Engineer: The target is a C2 domain-containing protein from Pentapetalae, and this sequence may be one domain of it: MDSPSSGGGGGFGSSPKEAPKSSSLMDSLLGLLRIRVKRGVNLAVRDVRSSDPYVVIKMAKQKLKTRVIKKDVNPQWNEDLTLSISDPDLPIKLTVYDHDTFSKDDKMGDAEFYIKGFVEAMRMDLHGLPAGTVVTREQPSRQNCLAEESCITWTDGKISQDLCLRLRNVECGEVELSLHWIDLPGSKGL

The starting minibinder is: MSILEFIAILLIIAFLIFFEFSEADDDDDDDDDDDDDAYQILQRTIKILLNIYIKYEEEEEKKQ

Structure prediction before any mutation:
Amino acid sequence: MDSPSSGGGGGFGSSPKEAPKSSSLMDSLLGLLRIRVKRGVNLAVRDVRSSDPYVVIKMAKQKLKTRVIKKDVNPQWNEDLTLSISDPDLPIKLTVYDHDTFSKDDKMGDAEFYIKGFVEAMRMDLHGLPAGTVVTREQPSRQNCLAEESCITWTDGKISQDLCLRLRNVECGEVELSLHWIDLPGSKGL
Amino acid sequence: MSILEFIAILLIIAFLIFFEFSEADDDDDDDDDDDDDAYQILQRTIKILLNIYIKYEEEEEKKQ
Repeated sequence: MDSPSSGGGGGFGSSPKEAPKSSSLMDSLLGLLRIRVKRGVNLAVRDVRSSDPYVVIKMAKQKLKTRVIKKDVNPQWNEDLTLSISDPDLPIKLTVYDHDTFSKDDKMGDAEFYIKGFVEAMRMDLHGLPAGTVVTREQPSRQNCLAEESCITWTDGKISQDLCLRLRNVECGEVELSLHWIDLPGSKGL
Repeated sequence: MSILEFIAILLIIAFLIFFEFSEADDDDDDDDDDDDDAYQILQRTIKILLNIYIKYEEEEEKKQ
């Protein structure tokens, strides 16, 4: 039996007014995932004259993009992209594109990752642990895109995770990210 | 209502509107840099509200 989150007003949802409205989002929203897209490392060259990379992050219907950095295969975006998280089991997909003003943008590789471990760490009672405590270490494997060990750490009362993703479908390249969580009062929460 | 709660409500509303604008799926055309002006404005607005929210949240934690 689904929760009867009834709502009035606003007819922007895909289902009847009740399900997709603000009350429906408040009933399902666990929180916000802040993804810092820090940098690309040794990205592939797609244009003899330039590679102008930007990152697209997708999770279900959400799509976020960084700015374009011109002529740089080691771009330092350091840009925060924030997703609303209602179903933490869905994959987050990342694609790097080479921007071209006059033609379609070429892909410079892709990756995906899951936040299940991060969310589980957020649910732990870590009260009293020293700053810098590593809660979980995720290892590179055939089932993930990690280029190196990814640590989920407790710092200043907050969980963070660093990720270095090896890009697929391309000869080279990595993207470095960090994850943080933002609680919103009034939402379902974790 | 505290300022933190007010900003959180604004963020929820902004994400609701963003969810309605997020019609991108894998069937859409190439991922061009310049999709929709309204979408870009909304994304910038969310970034601004988040920065404000995080700043106030940090101040609240220090008071406790």

Analyst: All structures and binding effects here are predicted by computation, not measured in a laboratory.

Engineer: The first variant is E20S+Y53W. In the binder, Glu20 grazes target Pro20, while Tyr53 rests on target Ile182 and Leu184 and hydrogen-bonds to the Asp183 backbone. What happens?

Analyst: It is a much poorer predicted binder, with no reliable placement on the target. Tryptophan is bulkier and lacks tyrosine's hydroxyl, which may matter, but either substitution could be responsible.

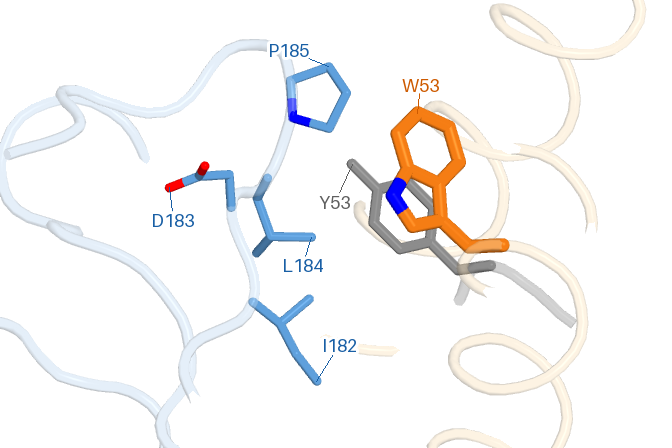
Y53W by target Ile182, Asp183, Leu184 and Pro185, with the old side chain gray, the new orange and target residues blue. Only one of the repeated predictions is pictured each time, with dashes for its possible hydrogen bonds; only those that persist from model to model count as bonds in the text.

Engineer: What about Y53I alone, replacing that same tyrosine in the second helix?

Analyst: That is a poorer predicted binder than the start, and its position is uncertain. Isoleucine stays hydrophobic, so tyrosine's reach, ring or hydrogen bond probably counts.

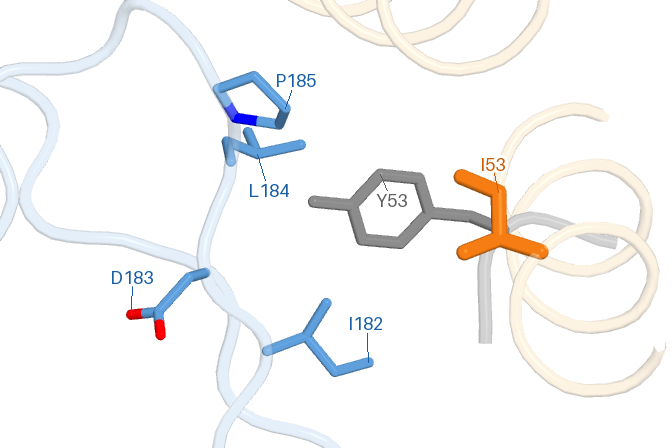
Y53I by target Ile182, Asp183, Leu184 and Pro185.

Engineer: Next is E20S+D25E+D32E+E61P. The binder's Asp32 hydrogen-bonds through its backbone to target Lys65. Asp25 has no lasting partner, and Glu20 and Glu61 only brush target Pro20 and Lys158.

Analyst: This too is a poorer predicted binder, without a dependable bound structure. Proline could disrupt the second helix, though its effect isn't separable from the others.

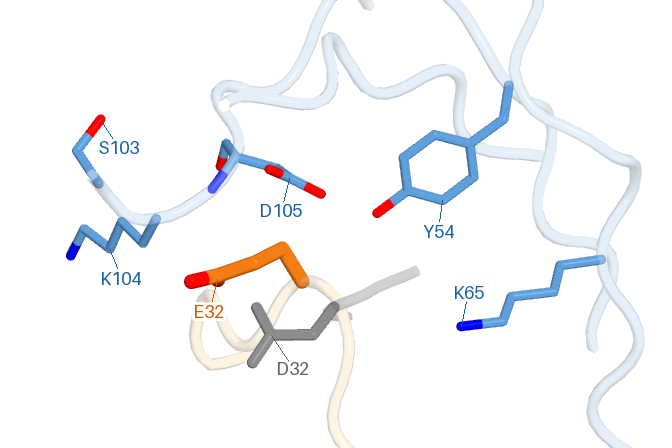
D32E near target Tyr54, Lys65 and Asp105.

Engineer: And L50F, where the binder's leucine lies against target Thr82?

Analyst: The result is a far poorer predicted binder that finds no convincing fit. A rigid aromatic ring is probably too large for this spot against the target's strand.

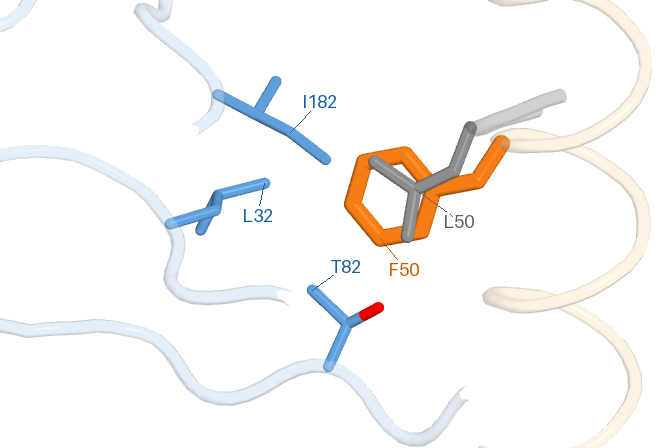
L50F by target Leu32, Thr82 and Ile182.

Engineer: Consider L16F+S22A+Y53N+E58Y. Leu16, in the first helix, touches target Lys21, Ser22 and Leu25. The binder's Ser22 skims target Lys61 and Gln62, Tyr53 holds the target's Ile182 to Leu184 stretch, and Glu58 is free.

Analyst: It is a much poorer predicted binder, with no trustworthy contacts to inspect. Losing Tyr53 again is a plausible cause, but the other substitutions may contribute.

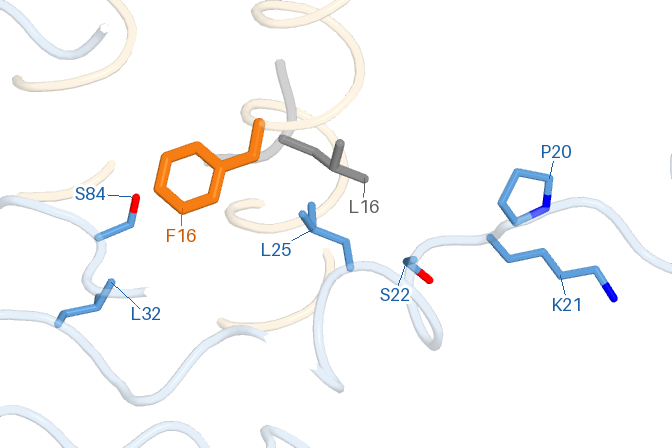
L16F by target Lys21, Ser22 and Leu25.

Engineer: K47E reverses a charge in the second helix, where the lysine forms a salt bridge with target Glu79. How does that fare?

Analyst: It is a far better predicted binder and becomes the working design. Glu47 forms a salt bridge and a backbone hydrogen bond with target Arg34, lies along Asp80, Leu81 and Thr82, and hydrogen-bonds to both the side chain and backbone of Thr82. A carboxylate can accept hydrogen bonds and pair with arginine, which lysine cannot, and that likely outweighs the lost bridge.

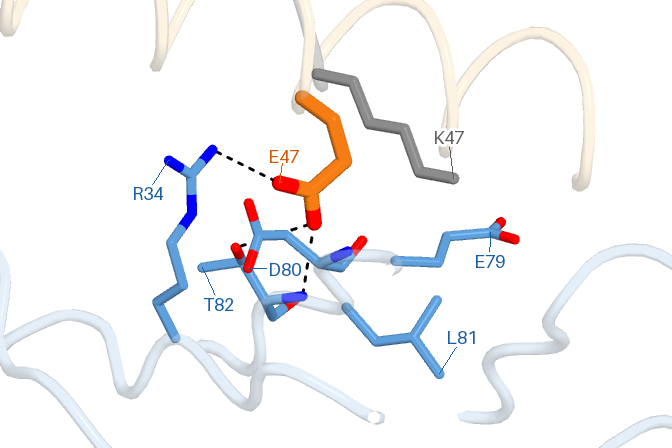
K47E among target Arg34, Glu79, Asp80, Leu81 and Thr82.

Engineer: On that design, take L11F+F19M+D33E+L50I. Leu11 touches target Leu184, Phe19 touches target Leu25, Asp33 grazes target Lys65, and Leu50 sits against target Leu32, Thr82 and Ile182.

Analyst: We get a poorer predicted binder that sits differently. Phe11 has no stable contact, Met19 hardly reaches target Leu64, Glu33 meets target Asp105, and Ile50 trades target Ile182 for Arg34. Disturbed hydrophobic packing along the first helix may explain the decline.

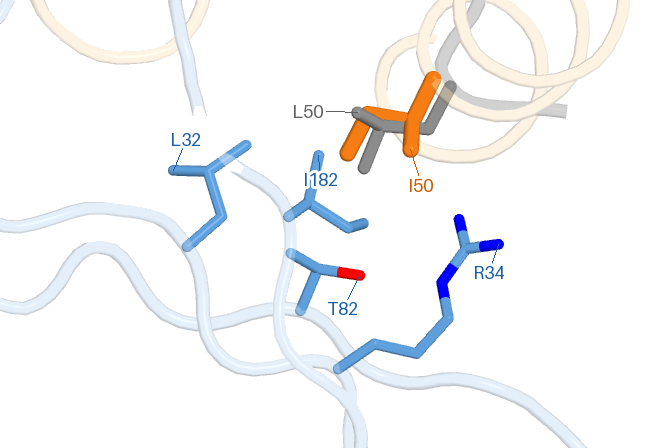
L50I by target Leu32, Arg34, Thr82 and Ile182.

Engineer: What does A24Q do? That loop alanine only brushes target Lys61 and Lys63.

Analyst: Predicted binding is about the same, so the working design stays. Gln24 finds no lasting partner, suggesting that it mostly faces solvent.

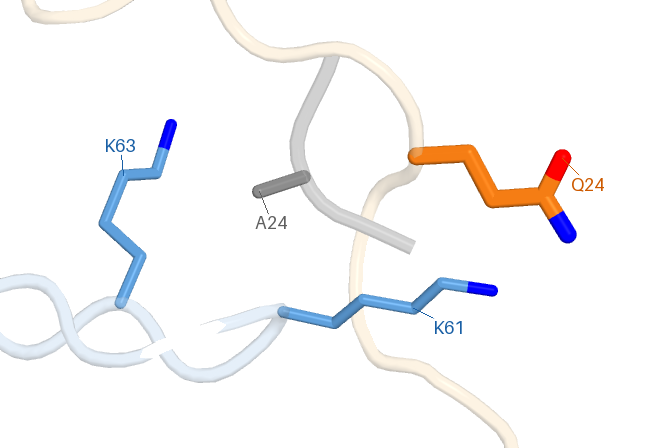
A24Q near target Lys61 and Lys63.

Engineer: Now F15T+D36L+Q43K+N51S. Phe15 lies on target Leu32 and Ser84, and Asp36 is unengaged. Gln43 touches target Leu64 and hydrogen-bonds to the Lys65 backbone, while Asn51 hydrogen-bonds to target Arg34.

Analyst: A much poorer predicted binder results, and its placement is unresolved. Threonine would cover less hydrophobic surface and serine might fall short of target Arg34, but neither is tested alone.

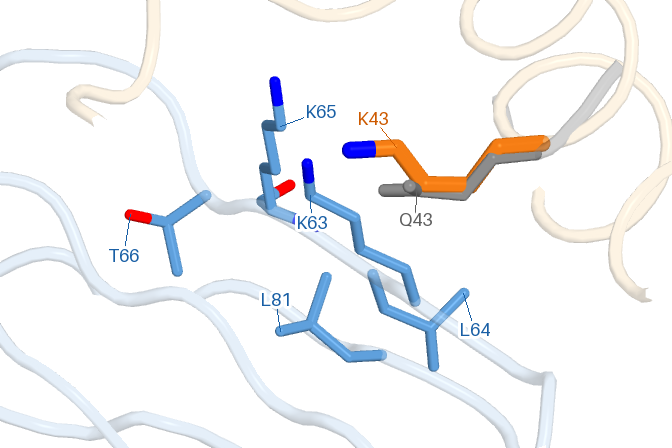
Q43K, laid onto the earlier design's pose, by target Leu64, Lys65 and Leu81.

Engineer: F15M+N51D revisits the phenylalanine on target Leu32 and Ser84 and the asparagine bonded to target Arg34. What then?

Analyst: This is a better predicted binder, and both substitutions enter the working design. Met15 nestles against target Leu32 and Leu184. Asp51 forms a salt bridge with target Arg34, despite the like charge of nearby Asp80. Flexible packing, charge pairing or both could account for the gain.

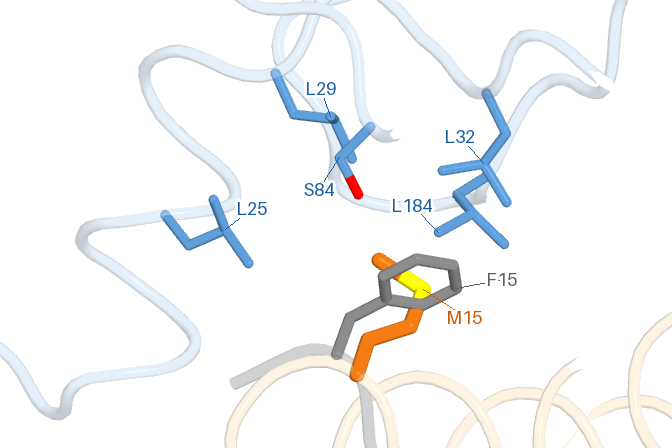
F15M by target Leu32, Ser84 and Leu184.

Engineer: Next comes I12V+Q43K+L50V+E57K. Ile12 touches target Met26, and Gln43 still meets target Leu64 and the Lys65 backbone. Leu50 contacts target Leu32, Arg34, Thr82 and Ile182, while Glu57 has no regular partner.

Analyst: The combination is a better predicted binder and becomes the working design. The binder shifts, with Val12 settling among target Leu25, Met26, Leu29 and Leu184. Lys43 keeps the backbone bond, touches target Leu81 and forms a salt bridge with Glu79. Val50 retains target Arg34 and Thr82, and Lys57 grazes target Asp183. Smaller side chains may let the helices reseat, but the credit belongs to the group. Q43K also appears in a much poorer variant, so its context matters.

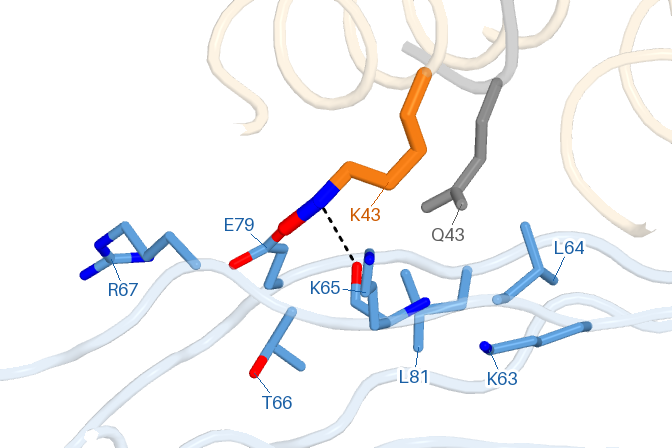
Q43K by target Leu64, Lys65, Glu79 and Leu81.

Engineer: How about L4V+D26L+D33Y+E47M? Leu4 rests on target Pro185, Asp26 is free, Asp33 forms a salt bridge with target Lys65, and Glu47 has its network around target Arg34 and Thr82.

Analyst: That makes a far poorer predicted binder, with no credible docking arrangement. Methionine and tyrosine cannot preserve those salt bridges, a likely but unisolated cause.

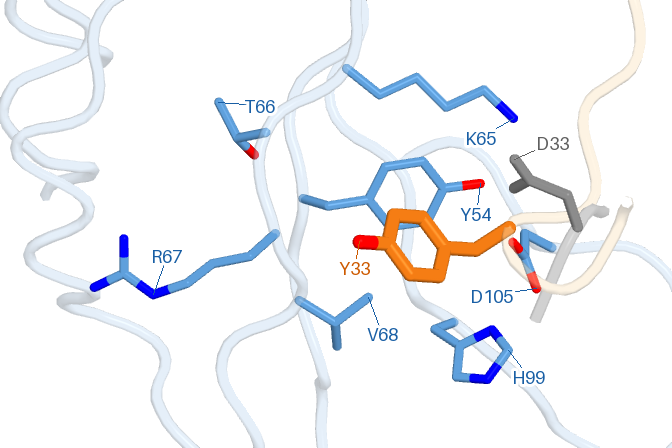
D33Y near target Tyr54, Lys65 and His99.

Engineer: Take D29G+D31Q+K43R+E58L. Asp29 bonds through its backbone to target Tyr97. Asp31 touches that tyrosine, bonds through its backbone to target Tyr54 and pairs with Lys63. Lys43 engages target Lys65, Glu79 and Leu81, and Glu58 pairs with target Lys158.

Analyst: It is a comparable predicted binder and isn't kept. Gly29 makes a backbone hydrogen bond with target Asp105, Gln31 bonds to target Lys65, and Leu58 scarcely meets target Lys158. Arg43 preserves lysine's contacts and adds target Leu64 and the Asp80 backbone. New contacts may offset the lost salt bridges.

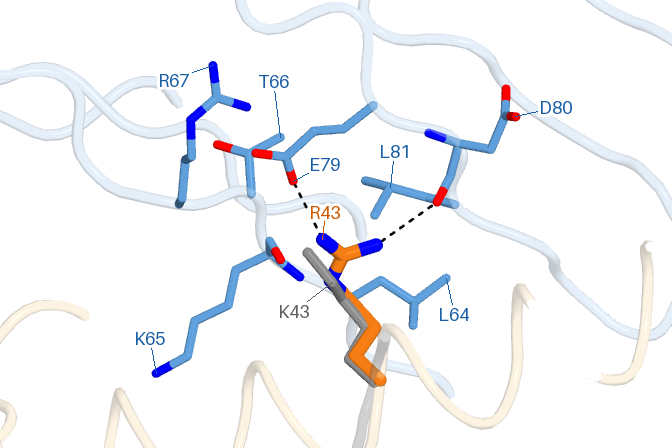
K43R by target Leu64, Lys65, Glu79, Asp80 and Leu81.

Engineer: And F19E+Q40R? Phe19 now lies on target Gln62 and Leu64. Gln40 hydrogen-bonds to the target's Thr66 backbone and touches Arg67.

Analyst: The pair gives a poorer predicted binder. Glu19 meets target Lys61 instead, and Arg40 holds nothing steadily. Uncovering target Leu64 could be costly, as could placing a positive charge near target Arg67.

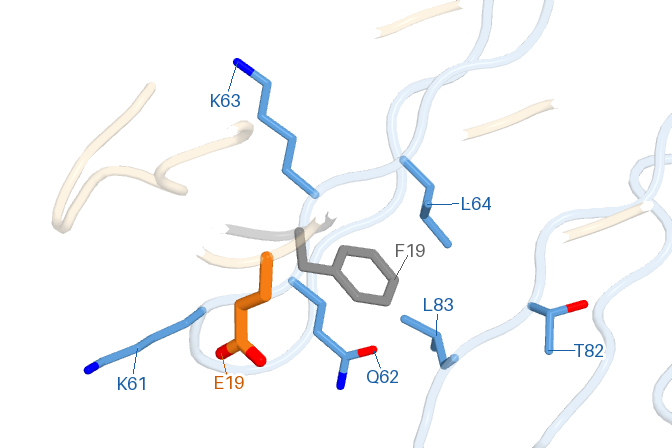
F19E by target Lys61, Gln62 and Leu64.

Engineer: What about S22N, where the binder's serine just brushes target Lys63?

Analyst: Predicted binding is essentially unchanged, and the serine stays. Asparagine makes the same glancing contact, so this position seems peripheral.

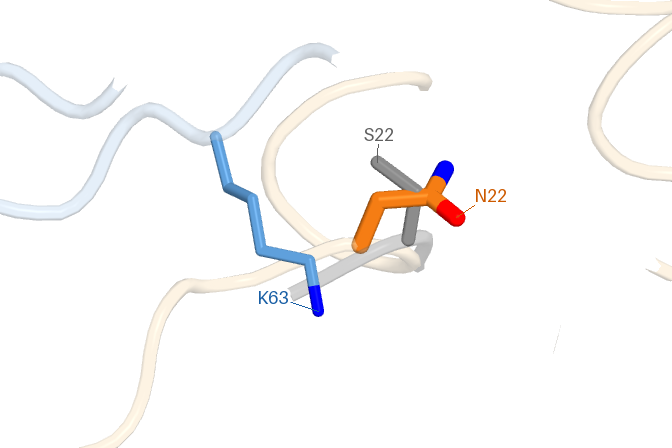
S22N near target Lys63.

Engineer: Then there's M1K+E47A. Met1 has no lasting contact, while Glu47 engages target Arg34, Asp80, Leu81 and Thr82.

Analyst: It is a poorer predicted binder. Neither new residue holds the target, and the binder's Val50 loses target Arg34. Since position 1 is unengaged either way, removing the carboxylate is the likelier cause.

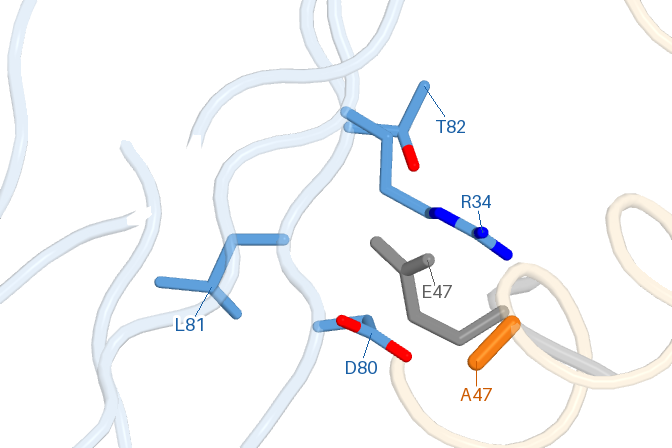
E47A by target Arg34, Asp80, Leu81 and Thr82.

Engineer: Which design is best overall?

Analyst: The working design, carrying I12V+F15M+Q43K+K47E+L50V+N51D+E57K, is a far better predicted binder than the start, with a confidently modelled interface. Its sequence is: MSILEFIAILLVIAMLIFFEFSEADDDDDDDDDDDDDAYQILKRTIEILVDIYIKYKEEEEKKQ

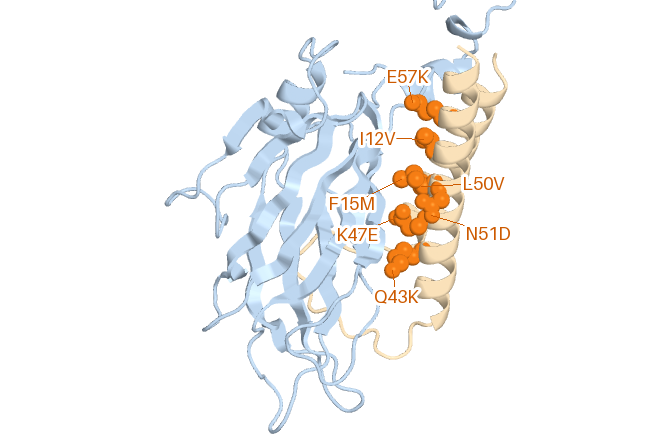
The final complex, with the target pale blue, the binder pale orange and side chains that differ from the start as orange spheres.

Engineer: What does this target want from a binder?

Analyst: The predictions most clearly favor glutamate at binder position 47, facing target Arg34 and Thr82. They also favor Tyr53 against the target's Ile182 to Pro185 stretch, and a compact aliphatic residue at 50. With evidence only from combinations, they favor an acid at 51 for target Arg34 and a base at 43 for target Glu79.

The first helix supplies hydrophobic cover, with Val12 by target Leu25, Met26 and Leu29, Met15 on target Leu32, and Phe19 on target Leu64. The acidic loop meets target Lys63, Lys65 and Lys104, though some of its contacts appear replaceable, and binder positions 22 and 24 tolerate the polar substitutions tried. The predictions argue against an aromatic ring at 50, replacing Tyr53, or giving up the carboxylate at 47.